Interviewer: The target is a putative bacterial nuclease, p44: MREKVIERKLRELVKAKGGLALKFTSPGTAGVPDRIVFAPDGQVFFVELKAPGKTMTPRQLKTSMVLEGLGHKVRVIDSMEKVKAFVDEICSA

The starting minibinder is: GENEELKEFLKNNREDFKENLEIILEWASEEAKKTGDYEGVLEFIKIILVKLEKSKKKFKKKSRLLYLMIKLLVKLFKEAIKEFKEIMKKEEQ

Predicted starting complex, target first:
């Protein structure tokens, strides 16, 4: 329930700022981020949504290391404050 | 090989692909109507496609799964451009 609320807020705030949040489609158990977010300037961000107090699984950590090696830090968002901070960061300019 | 692999990946993710396509087109139509700038919205979608194509090259040697996921996103945005151009043609009539 709280993750669903965070997901909806992310989508709404990104959209309000001229960006786009999409489901990052994967087959099954790959440990990939939940969302891919496009900022208004077209920059790409990978977002993992978590219920408060939850952390990445080993598979998610492995995938995040690959992404980080390619210059994409996976953003973990588990609160409304983090949603707002993330959107302000990627949509500021 | 890679085309056949992408076709199989798409079959396994067809519902998510269709859902994301609907999200992009709804967003594009709403943004274009709000701003009156259909060409600007089309340009934004094309910018995302260009960035995804560049990222695809970087993923090729790092992760087969992420490479396929990025290829699916490229296909998604190519389809979105095609369909949004049809929407623009209808608005001109």
């Amino acid at each position: 329930m709280r993750e669903k609320v965070i997901e909806r807020k992310l989508r709404e705030l990104v959209k309000a700022k001229g960006g786009l949040a999409l489901k990052f489609t994967s087959p099954g158990t790959a440990g990939v981020p939940d969302r891919i977010v496009f900022a208004p300037d077209g920059q790409v961000f990978f977002v993992e949504l978590k219920a408060p107090g939850k952390t990445m699984t080993p598979r998610q950590l492995k995938t995040s290391m690959v992404l980080e090696g390619l210059g994409h830090k996976v953003r973990v968002i588990d609160s409304m404050e983090k949603v707002k901070a993330f959107v302000d960061e990627i949509c500021s300019a | 090989g890679e085309n056949e692999e992408l076709k199989e990946f798409l079959k396994n993710n067809r519902e998510d692909f269709k859902e994301n396509l609907e999200i992009i087109l709804e967003w594009a139509s709403e943004e274009a109507k709000k701003t009156g700038d259909y060409e600007g919205v089309l340009e934004f979608i094309k910018i995302i496609l260009v960035k995804l194509e560049k990222s695809k090259k970087k993923f090729k040697k790092k992760s087969r799964l992420l490479y396929l996921m990025i290829k699916l996103l490229v296909k998604l945005f190519k389809e979105a451009i095609k369909e949004f151009k049809e929407i623009m043609k209808k608005e001109e009539q």

Designer: Every structure here is modeled, and every effect on binding is predicted rather than measured.

Interviewer: Could S63I+L73I cost the binder some of its grip?

Designer: Yes, the predicted grip loosens sharply. Binder L73 lies against target F24 and I36, while S63 grazes target V66. The new design has no reliable pose, so contacts cannot explain the loss. The start remains the template, which only an improvement replaces.

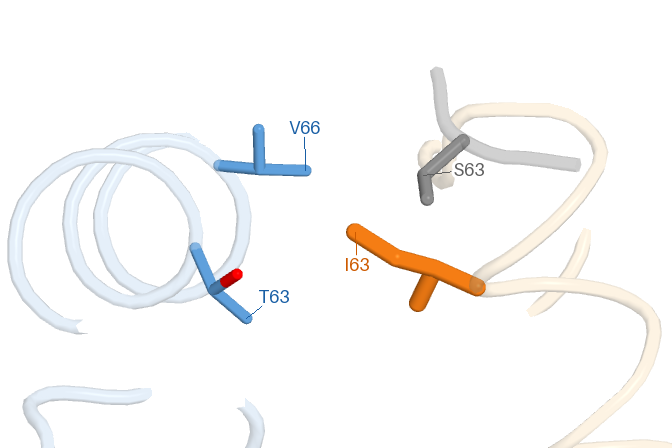
S63I overlaid on the earlier pose, with the old side chain gray, the new one orange, and target T63 and V66 blue. Here and below, any dashes link polar atoms that lie close in one sampled model; a bond that most other predictions lack is treated as absent in the text.

Interviewer: How do you rate D16K+L76F?

Designer: Very harmful, most likely. Binder D16 forms a salt bridge with target K23, and lysine puts like charges together instead. Repulsion probably outweighs F76's new contact with target F24, though neither substitution is isolated.

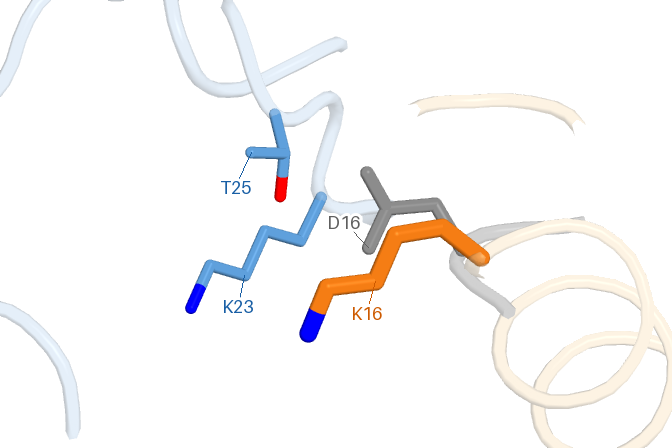
D16K beside target K23 and T25.

Interviewer: Sort F59Y+L65I: stronger binder, weaker binder, or no change?

Designer: Weaker, by prediction. Binder Y59 adds a hydrogen bond to target H72, but I65 largely gives up leucine's packing against target P27 and A30. The salt bridge to target K23 also goes, and these losses may dominate.

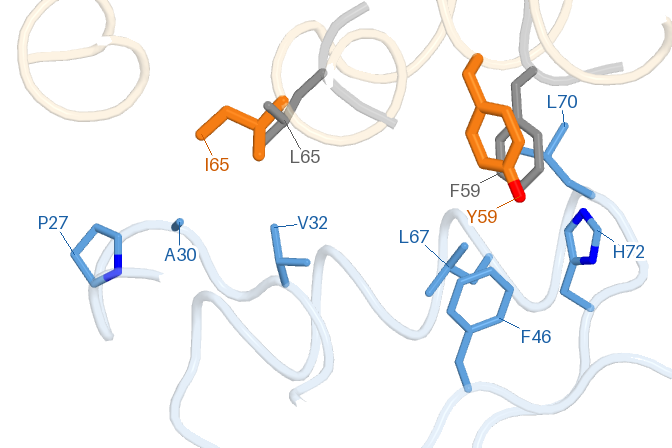
F59Y+L65I among target P27, A30, L67, L70 and H72.

Interviewer: Is binding preserved, improved, or reduced following D16F+M69H?

Designer: Improved in the model, making this the template. Binder F16 trades the salt bridge for packing along target K23 through P27, and binder E19 takes over the bridge. H69 retains methionine's contacts and hydrogen-bonds to the backbone and side chain of target S26. Either substitution could be responsible.

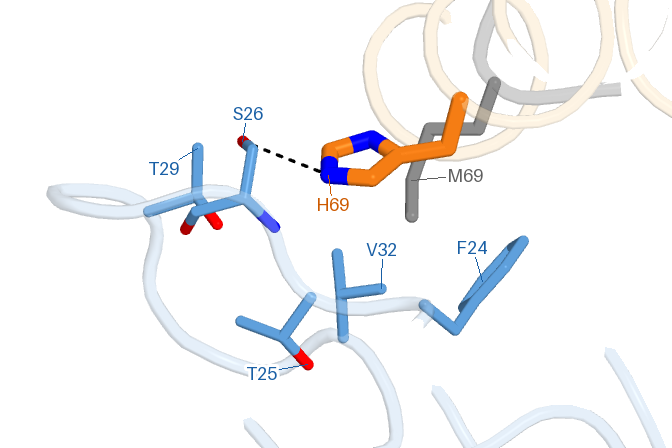
M69H with target F24, T25, S26, T29 and V32.

Interviewer: Could F16D+L66F loosen the grip?

Designer: Yes, the modeled grip loosens. Binder D16 regains its bridge to target K23 but leaves the adjoining loop. F66 reaches target V32 and P33 while losing V66, so its ring may fit that helix less well than leucine.

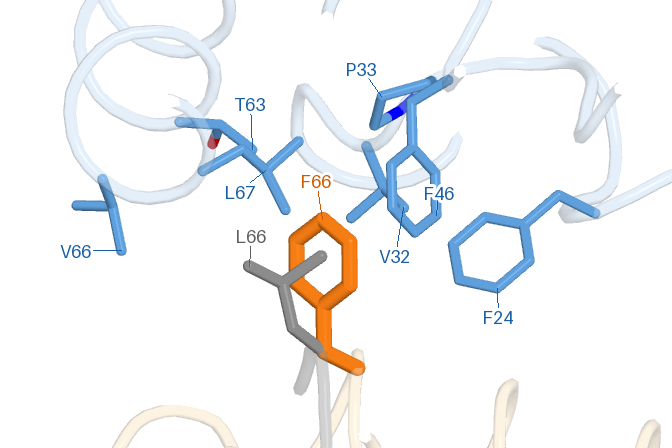
L66F among target V32, P33, T63, V66 and L67.

Interviewer: Rate F59H+H69Q.

Designer: Harmful, most likely. Binder H59 loses phenylalanine's hydrophobic contact with target L67. Q69 still hydrogen-bonds to target S26 but leaves T25 and V32, suggesting that this loop needs packing as well as polar partners.

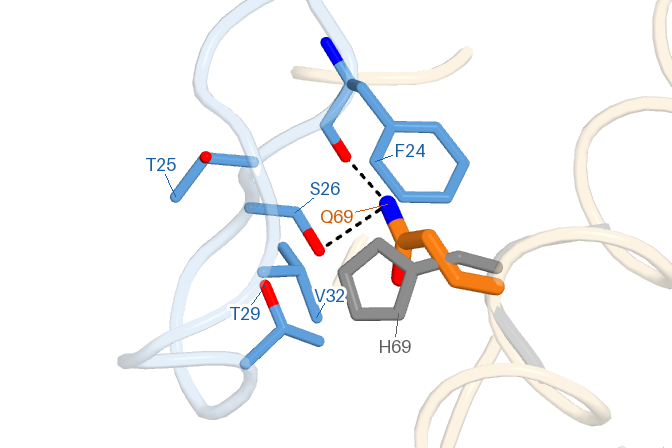
H69Q near target F24, S26 and T29.

Interviewer: Which bin takes L65G+I70V: stronger, weaker, or unchanged?

Designer: Essentially unchanged in predicted binding, so the template stays. Both smaller residues retreat, G65 from target T29 and V32, and V70 from target F24. Those contacts seem dispensable, or are offset by gains elsewhere.

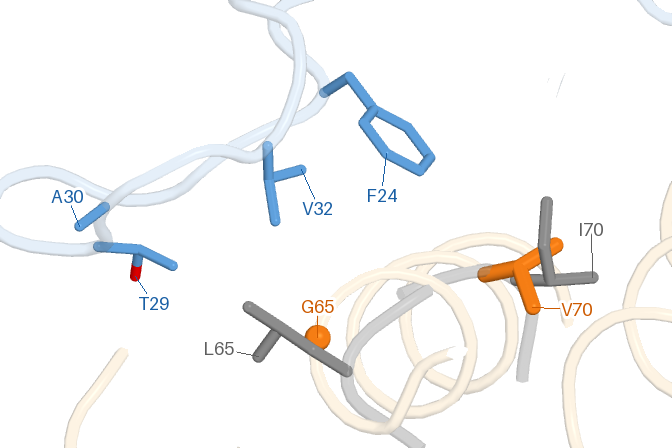
L65G+I70V with target F24, T29 and V32.

Interviewer: Does I24Y+I48W+L76I preserve, improve, or reduce binding?

Designer: It reduces predicted binding. Binder Y24 and W48 both gain contact with target L20, while I76 loses a glancing touch on target L22. Packing on target F24 and V66 diminishes, perhaps because the bulky rings shift the binder.

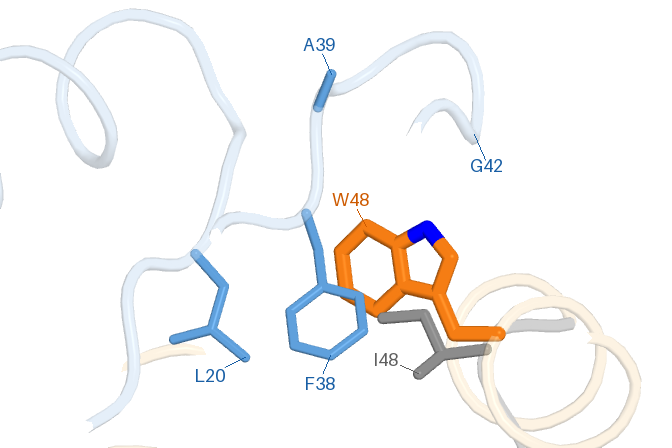
I48W beside target L20 and F38.

Interviewer: Could N20E+L66H cost some grip?

Designer: Yes, a great deal, by prediction. Binder E20 keeps asparagine's hydrogen bond to the backbone of target K23, but H66 loses target V66 and L67. Polar histidine probably suits those hydrophobic residues poorly.

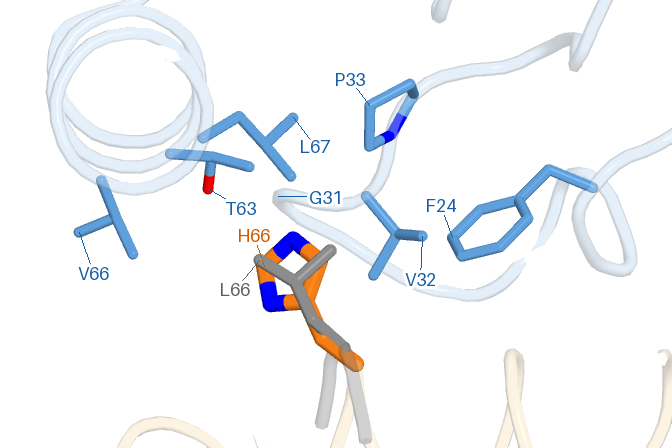
L66H with target F24, T63, V66 and L67.

Interviewer: What is your rating of I23E+E31R?

Designer: Likely beneficial, and it becomes the template. Binder E23 touches target L22 as isoleucine does, and R31 rests more fully against target G18. Glutamate might also complement nearby target R11 and K15, but no new salt bridge appears, so the cause is uncertain.

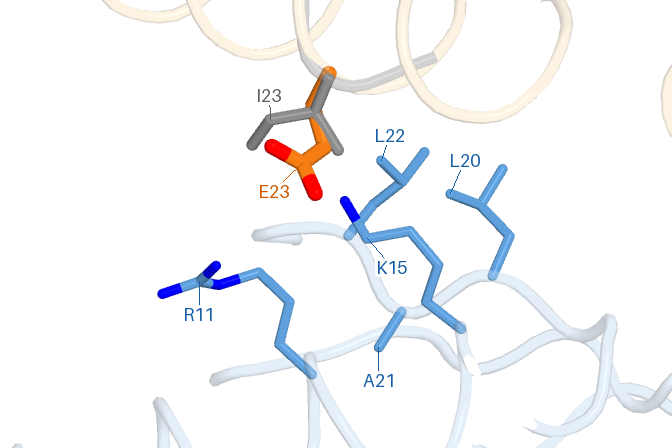
I23E near target R11, K15 and L22.

Interviewer: Is S55I+K58Q stronger, weaker, or no different?

Designer: Stronger, as modeled, and both substitutions carry forward. Where serine only brushes target H72, binder I55 sits against both it and target V44. Q58 exchanges lysine's packing for hydrogen bonds to target H72 and the backbone of target L70. Both plausibly help secure the binder's second helix.

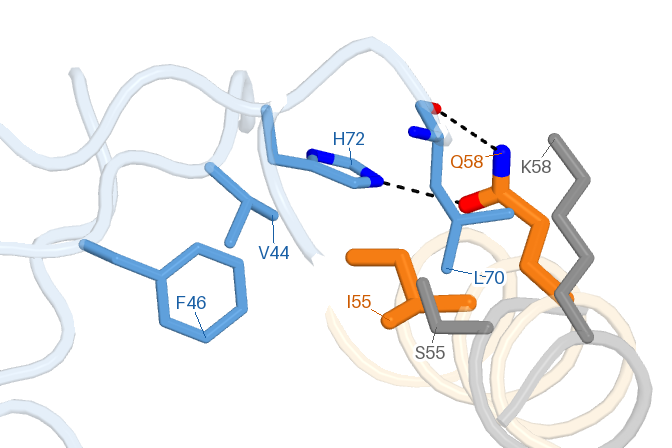
S55I+K58Q with target V44, L70 and H72.

Interviewer: After N20E+H69M+F77Y, is binding preserved, improved, or reduced?

Designer: Reduced, the prediction says. Binder E20 and Y77 keep their predecessors' partners, but M69 loses the hydrogen bonds to target S26 and contact with target T25 and V32. That seems the likeliest cause.

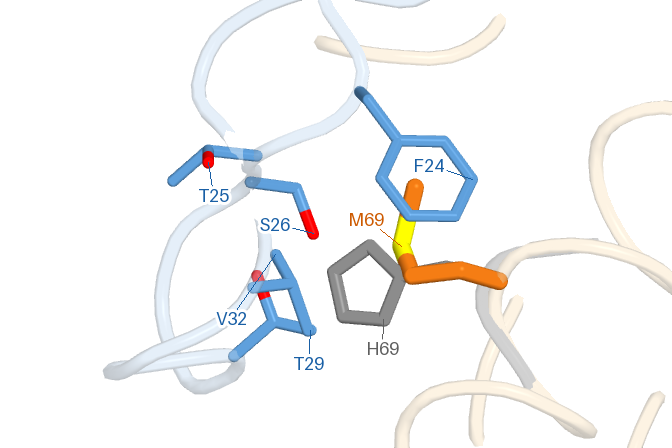
H69M beside target F24, T25, S26 and V32.

Interviewer: Could F16S+I48L+H69Y weaken the grip?

Designer: No, the expected grip is about as before, and the template stays. Binder S16 gives up the loop packing, while L48 keeps target F38. Y69 maintains the bonds to target S26 and adds one to target T29, so another polar ring can apparently replace histidine.

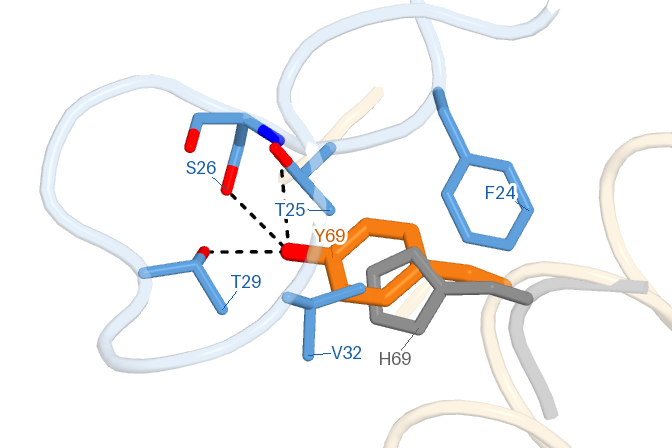
H69Y with target F24, S26 and T29.

Interviewer: Rate W27F+F44W+L73Q.

Designer: Beneficial, most likely, and this is the new template. Binder W44 reaches target L20 and F38 and hydrogen-bonds to the target backbone at A39 and P40, which phenylalanine's ring cannot do. F27 keeps its packing but loses tryptophan's bond to target G19, and Q73 retains target F24 and I36. W44 is a plausible contributor, but is not isolated.

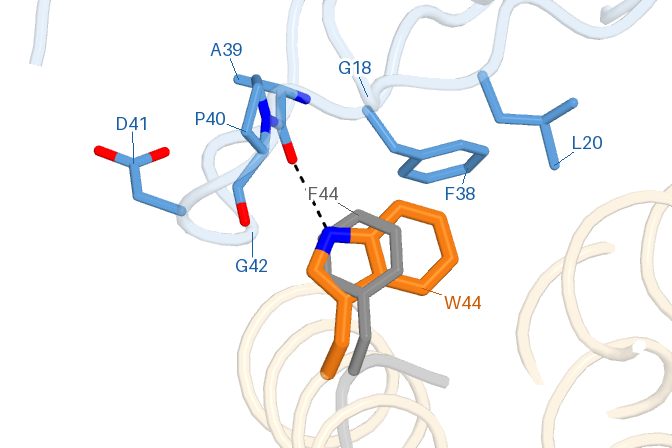
F44W among target L20, F38, A39 and P40.

Interviewer: Sort R31P+Q58K+H69T: stronger, weaker, or unchanged?

Designer: Much weaker, by prediction. Binder T69, probably too short to reach the loop, retains only target F24. P31 loses a faint contact and may strain the binder's first helix, while K58 keeps glutamine's hydrogen bonds.

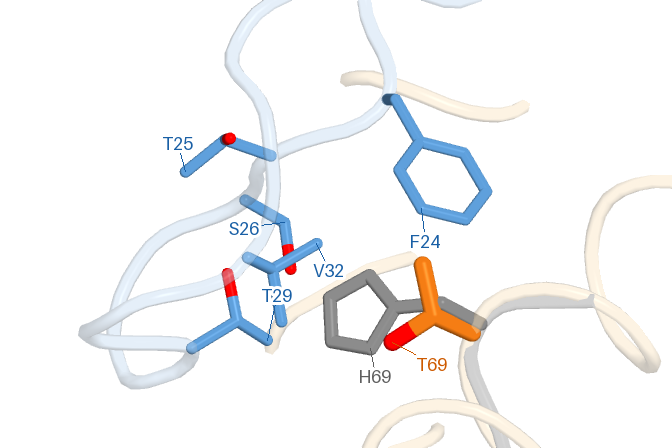
H69T near target F24, S26 and V32.

Interviewer: Is binding preserved, improved, or reduced with F16N+Q58E?

Designer: Roughly preserved in the model, leaving the template unchanged. Binder N16 swaps loop packing for a hydrogen bond to target K23, possibly an even trade. E58 loses the backbone bond to target L70 but still bonds to target H72.

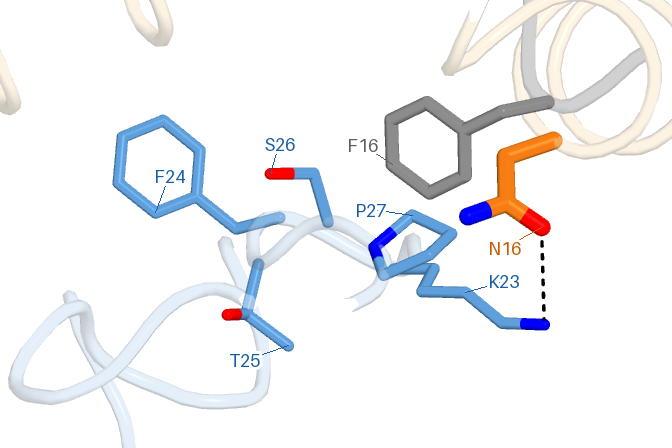
F16N alongside target K23, T25, S26 and P27.

Interviewer: Could R31T+L52S cost the binder grip?

Designer: Yes, the predicted grip loosens greatly. Neither new residue keeps steady contact with the target. Binder R31 only skims target G18, whereas L52 leans on target F38, so losing that hydrophobic support is the likelier explanation.

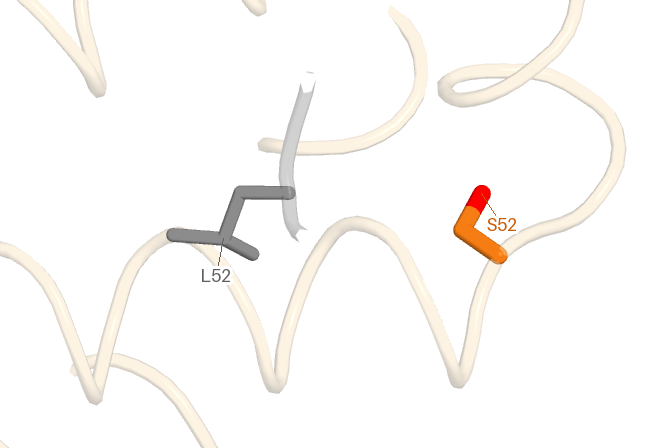
L52S, with the old binder overlaid on the new pose.

Interviewer: How does E30G+I55L rate?

Designer: Neutral, most likely, so neither is kept. Binder G30 forfeits the salt bridge to target K15, while L55 holds target V44 and H72 and adds F46. Either the bridge matters little or the packing compensates.

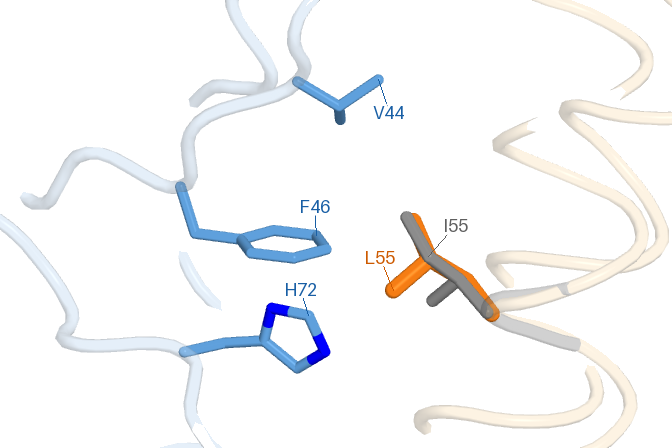
I55L with target V44, F46 and H72.

Interviewer: Which design is best overall?

Designer: The one carrying D16F+I23E+W27F+E31R+F44W+S55I+K58Q+M69H+L73Q. It has a confidently modeled interface and is predicted to bind far better than the start: GENEELKEFLKNNREFFKENLEEILEFASERAKKTGDYEGVLEWIKIILVKLEKIKKQFKKKSRLLYLHIKLQVKLFKEAIKEFKEIMKKEEQ

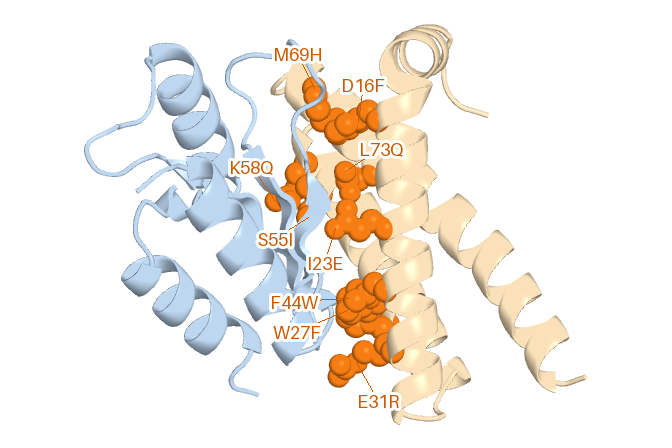
The final complex, with the target pale blue, the binder pale orange, and side chains that differ from the start as orange spheres.

Interviewer: What does this target want from a binder?

Designer: The predictions favor hydrophobic packing edged with hydrogen bonds, although grouped substitutions make each assignment an inference. At binder position 69, they favor a polar ring, histidine or tyrosine, that covers target F24 and bonds to target S26. Around target F38, they favor binder W44, L52, and isoleucine or leucine at 48. Target V44 and H72 suit an aliphatic residue at binder 55 beside a hydrogen-bonding one at 58, and the target helix bearing L67 suits binder F59 and L66.

Binder position 16 accepts phenylalanine or small neutral polar residues, but positive charge there, next to target K23, is disfavored. So are designs that put serine at 52, tryptophan at 48, a ring at 66, or a side chain without a ring at 69.